# Reading a nanobody interface with a DUF1488 protein

The target is a DUF1488 domain-containing protein from Burkholderiales: MSNPPFFHDASGSVRFSVMVGGHPVAASIRRETLLYRFHTSENADPLETFGLHVEEIDAAVLRRLACGSPAPVMLREYDLAVAS

The starting nanobody is: QVQLVESGGGLVQAGGSLRLSCAASGRTSSILAMGWFRQAQGKEREFVATIFWDSGYTYYTNSVKGRFTISRDDATNTVYLQMNSLKPEDTAIYYCAALAPLDDDDYYYGYQYKYWGQGTQVTVSS

The site spans a target helix (Leu62 to Cys67), the following loop (Gly68 to Pro72) and a strand region (Val20 to Val25). The nanobody's framework and CDR2 cover the helix, while CDR3 reaches the loop and strands.

All structures and binding outcomes here are computed from models, not measured. Numbering runs sequentially along each chain, without an antibody scheme. Each mutant is built on and compared with the working design, the best nanobody so far.

## CDR2 and the target helix

Do F52N, L99I and G110Q reduce the binder's affinity for the target? Yes, they are predicted to reduce it. The binder's Phe52 rests on target Val20, Leu62 and Ala66, whereas Asn52 hydrogen-bonds to the backbone of target Phe7 in a different pose. Ile99 meets target Phe6, and Gln110 grazes target Arg15. Losing a ring from a hydrophobic patch may contribute.

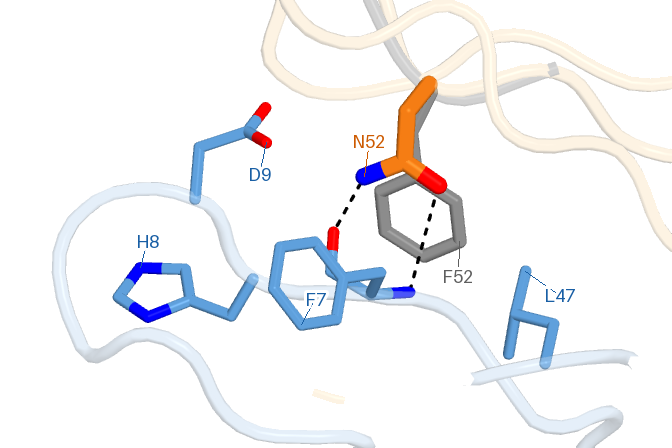
F52N near target Phe7, His8, Asp9 and Leu47, with the old binder laid onto the new pose (old side chain gray, new orange, target blue). Throughout, dashed lines are the polar contacts of just the one model drawn; a bond that most other predictions lack is treated as absent in the text.

What is the likely effect of S30L, Y59F, G110D and Y113E? Likely a loss in predicted binding. The binder's Tyr59 lies along the target helix, and its Tyr113 hydrogen-bonds to the backbone of target Ala66. The mutant cannot be placed reliably, so contacts cannot identify the cause.

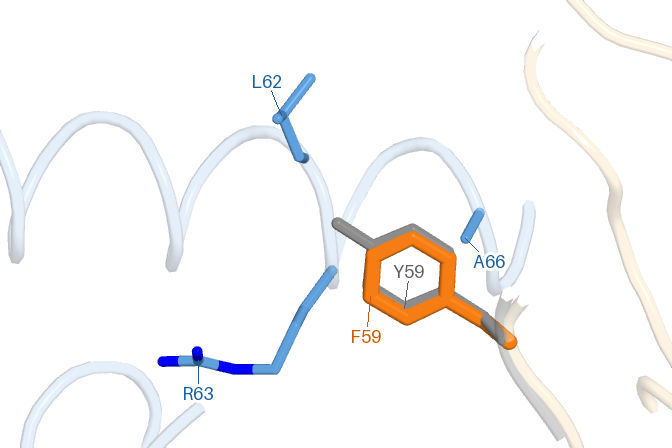
Y59F beside target Leu62, Arg63 and Ala66.

What do Y57D and Q112A do to the strength of the complex? They are predicted to strengthen it, and both enter the working design. Binder position 57 has no lasting contact either way, and Ala112 touches target Pro70 as glutamine does. The contacts leave this gain unexplained.

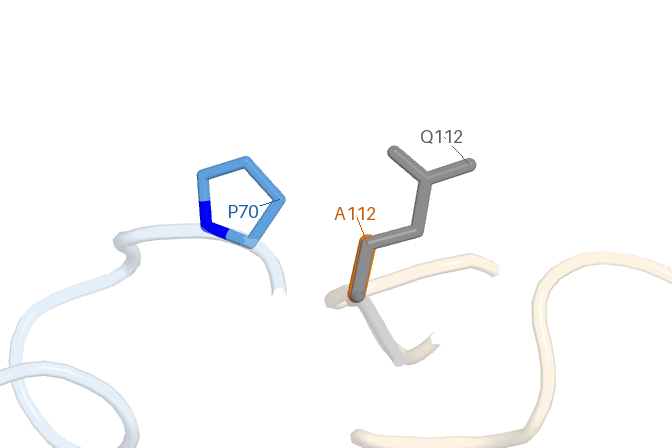
Q112A beside target Pro70.

Would S29F, F52Y and K114R count as affinity-maturing? Yes, predicted affinity rises, and all are kept. The binder's Tyr52 preserves the ring's packing and adds hydrogen bonds to the backbone of target Leu62 and Ala66, while its Tyr111 gains one to target His23. Phe29 and Arg114 make no steady contact. The new hydroxyl may help, but its effect is not isolated.

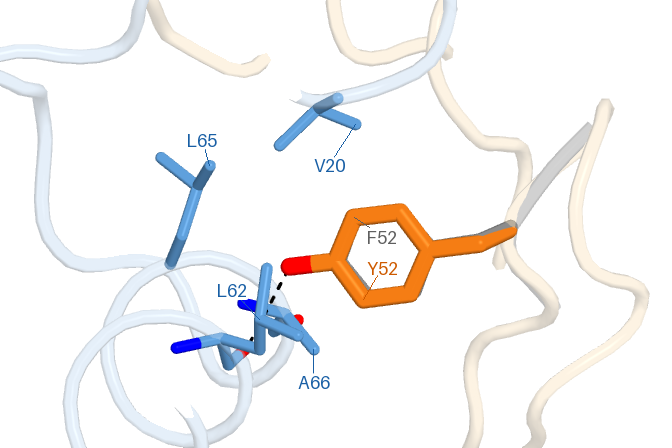
F52Y among target Val20, Leu62, Leu65 and Ala66.

Is binding worse or better with Y52G and Y108F? Far worse, by prediction. Glycine removes the ring that covers target Val20, Leu62 and Ala66, and no dependable pose emerges. Since the binder's Tyr108 has no regular target partner, the missing ring is the likelier cause.

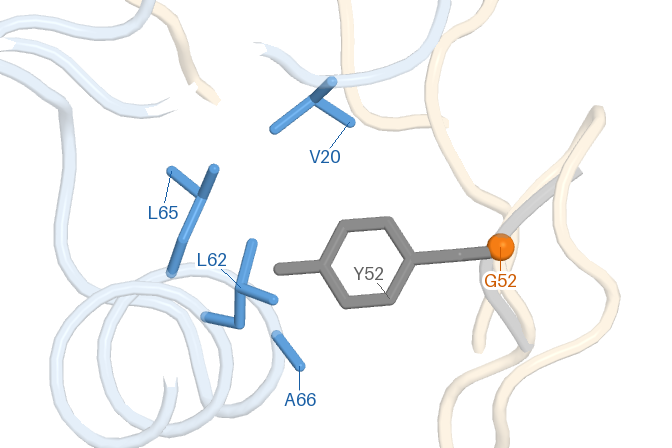
Y52G laid onto the earlier pose, with target Val20, Leu62, Leu65 and Ala66.

## CDR3 and the target loop

Do Y52F, D105G, D106L and Y113E reduce affinity? No, they are predicted to raise it, and all carry forward. The binder's Phe52 gives up the hydroxyl's bonds but adds packing on target Leu65. Glu113 loses tyrosine's hold on target Ala66 and Gly68, and positions 105 and 106 still lack steady contacts.

The pose also shifts. The binder's Pro101 meets target His23, and its Tyr109, Gly110 and Ala112 bond to the backbone of target Asn3, Ala26 and Ala71, respectively. Its Arg114 now bonds to the backbone of target Leu65, Gly68 and Ser69. These gains may outweigh the contacts that binder Leu32, Tyr59 and Tyr111 lose.

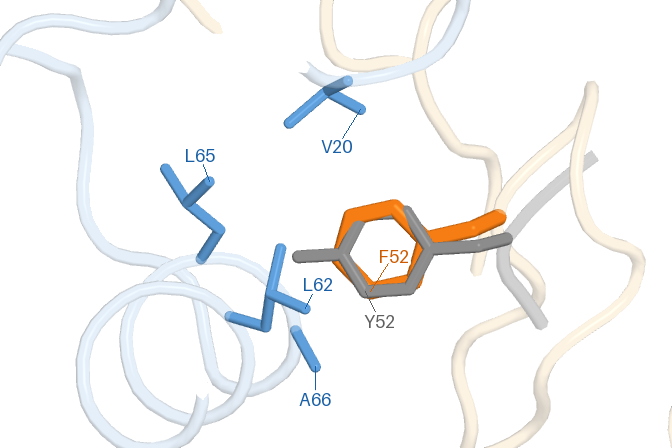
Y52F among target Val20, Leu62, Leu65 and Ala66.

What is the likely effect of L99Y and A112Y? A large loss in predicted binding. Tyr99 keeps leucine's contact with target Leu65 and adds hydrogen bonds. Tyr112 bonds to target Pro24 but loses alanine's backbone pairing with target Ala71, while binder Pro101 and Tyr109 lose their contacts. The larger rings may unseat CDR3.

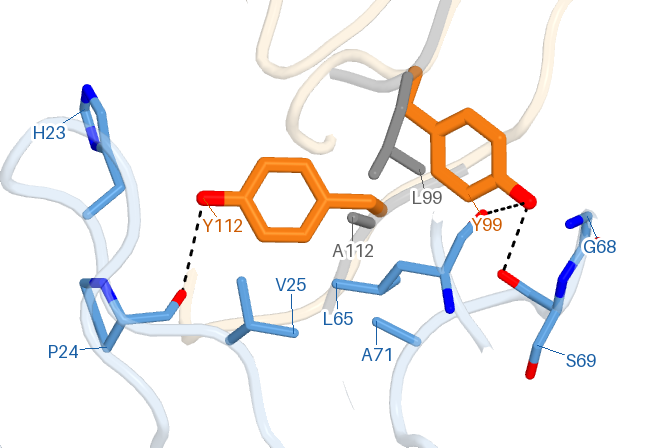
L99Y and A112Y with target His23, Pro24, Val25, Leu65, Gly68, Ser69 and Ala71.

What do Y59K and A112T do to the complex? They greatly weaken it in the model. The binder's Tyr59 lies against target Arg63 and Ala66, but Lys59 keeps only Ala66, perhaps because arginine repels its positive charge. Thr112 still bonds to target Ala71, though no longer backbone to backbone, and touches target Val25.

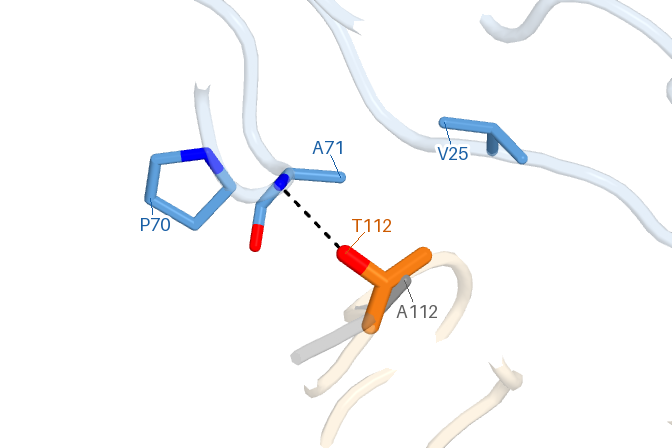
A112T beside target Val25, Pro70 and Ala71.

## The target strands and N-terminus

Would L32E, D54E and Y109E mature affinity? No, predicted affinity erodes sharply. The original residues contact target His23, Gly21 and Pro24, respectively, and the mutant's placement is uncertain. Glutamate is costly to remove from water and may poorly replace the packing surfaces of leucine and tyrosine.

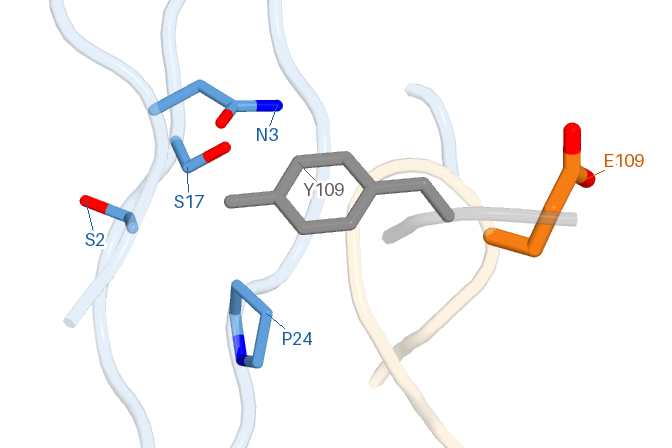
Y109E with target Ser2, Asn3, Ser17 and Pro24.

Is binding worse or better with P101S, D103F and Y109V? It is expected to be worse. Ser101 only brushes target His23, where proline sits snugly. Val109 loses the bond to target Asn3 and scarcely reaches Pro24, while position 103 stays unengaged. The smaller side chains probably cover this surface less well, although binder Ser30 gains contact with target His23.

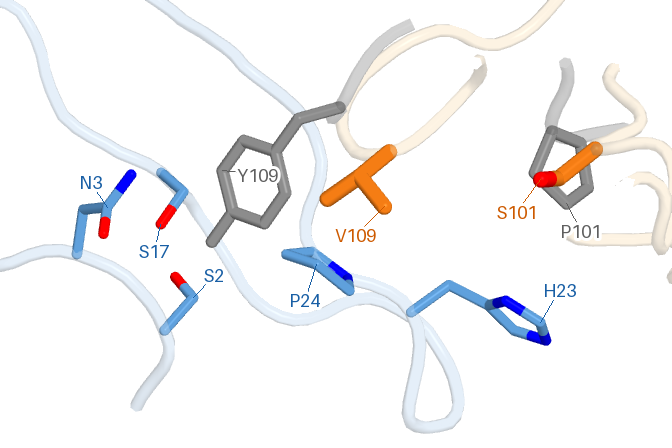
Y109V and P101S with target Ser2, Asn3, Ser17, His23 and Pro24.

Do G110K and R114Y reduce affinity? Yes, predicted affinity falls steeply. In a different pose, Lys110 bonds to target Ser17 and Met19, replacing glycine's pairing with Ala26. Of arginine's hydrogen bonds, Tyr114 keeps only the one to target Leu65. Either mutation could displace CDR3.

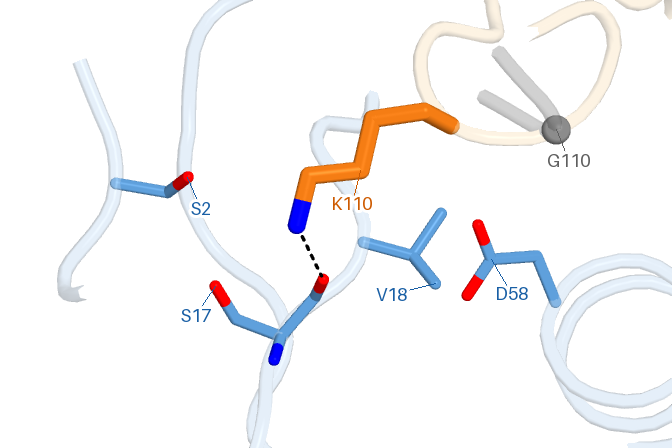
G110K near target Ser2, Ser17, Val18 and Asp58, with the old binder laid onto the new pose.

## The base of CDR3

What is the likely effect of A112Q and R114K? A large drop in computed binding. Both restore starting residues, yet neither holds the target loop, and the pose shifts. Lysine keeps the positive charge, which suggests that arginine's forked, hydrogen-bonding tip matters, though Gln112 may share the blame.

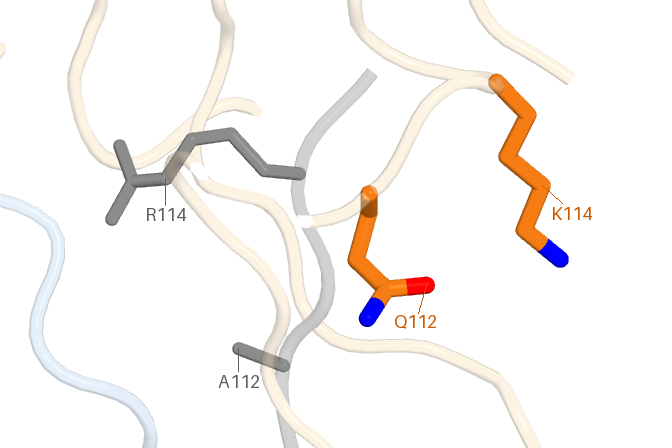
R114K and A112Q, with the old binder laid onto the new pose and no target residue near enough to draw.

What do F29S, A112Q and R114L do to the complex? They are predicted to weaken it severely. Binder position 29 goes from no steady contact to skimming target His23, and Gln112 here retains the backbone pairing with target Ala71. Leu114 touches target Gly68, but its side chain cannot hydrogen-bond. That is a plausible cause, along with contacts lost by binder Pro101 and Tyr109.

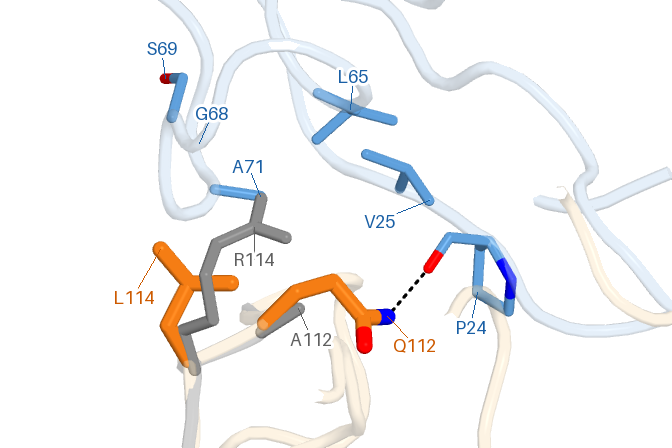
A112Q and R114L with target Pro24, Val25, Leu65, Gly68, Ser69 and Ala71.

## Across the helix and strands

Would F52L and Y109R be affinity-maturing? No, modelled affinity erodes badly. Leu52 only grazes target Leu62, abandoning the patch that phenylalanine covers. Arg109 loses tyrosine's contacts with target Asn3 and Pro24. Hydrophobicity alone may be insufficient at binder position 52.

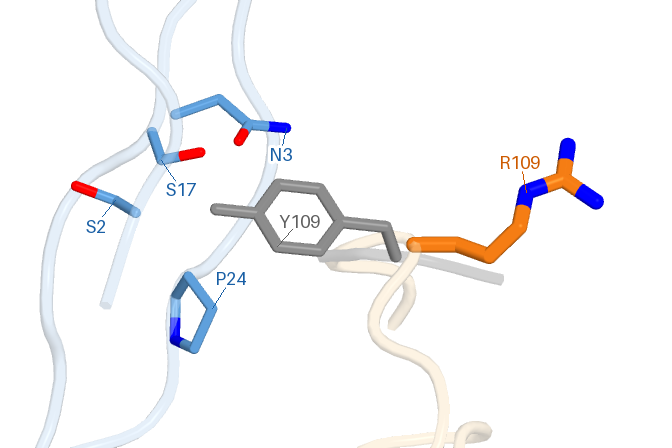
Y109R with target Ser2, Asn3, Ser17 and Pro24.

Is binding worse or better with L32E, F52Y and G110K? The prediction is much worse, with no trustworthy pose. Tyr52 is tolerated earlier, so suspicion falls on placing a charge beside target His23 and on replacing the glycine that pairs with target Ala26.

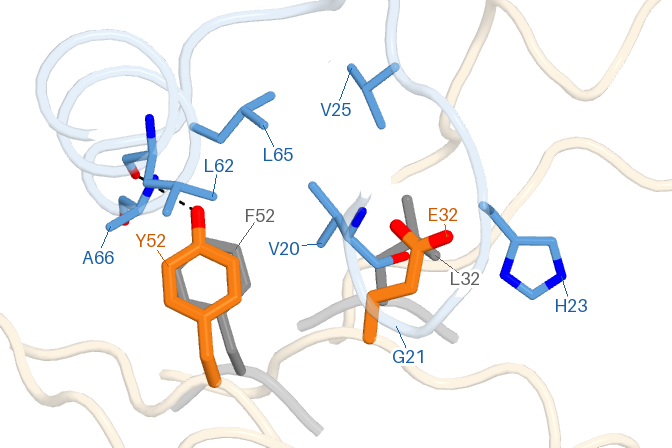
F52Y and L32E with target Val20, Gly21, His23, Val25, Leu62, Leu65 and Ala66.

Do S30I, Y59D and R114I reduce affinity? Yes, the predicted reduction is large. Ile30 sits more fully on target His23 than serine does, but binder Pro101 loses that contact. Asp59 gives up tyrosine's packing on the helix, and Ile114 lies along target Gly68 to Pro70 without arginine's hydrogen bonds. The added nonpolar contact apparently cannot compensate.

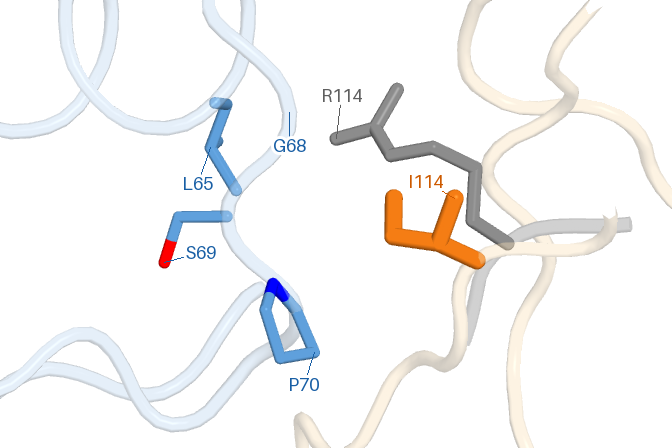
R114I beside target Leu65, Gly68, Ser69 and Pro70.

## The whole interface

The best design carries S29F, Y57D, D105G, D106L, Q112A, Y113E and K114R, with Phe52 restored. It is predicted to bind far better than the start, through a confidently modelled interface.

Its sequence is: QVQLVESGGGLVQAGGSLRLSCAASGRTFSILAMGWFRQAQGKEREFVATIFWDSGDTYYTNSVKGRFTISRDDATNTVYLQMNSLKPEDTAIYYCAALAPLDDGLYYYGYAERYWGQGTQVTVSS

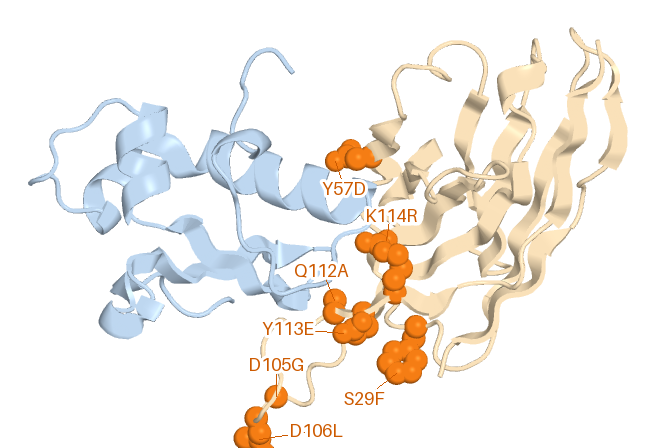
The final complex, with the target pale blue, the binder pale orange and side chains that differ from the start as orange spheres.

Because the mutations come in groups, preferences at single positions are inferences. Against the target helix, the predictions favor aromatic rings at binder positions 52 and 59, supported by Phe37, Phe47, Thr50 and Leu99. Along the strands and N-terminus, they favor nonpolar Leu32 and Pro101 on target His23, and Tyr109 spanning target Asn3 and Pro24.

Where the target offers its backbone, they favor small binder residues, Gly110 and Ala112, pairing with target Ala26 and Ala71, and Arg114 bonding where the helix becomes a loop. They disfavor removing the binder's ring at 52, adding charge at 32, 59, 109 or 110, adding bulk at 99 and 112, and replacing Arg114, even with lysine.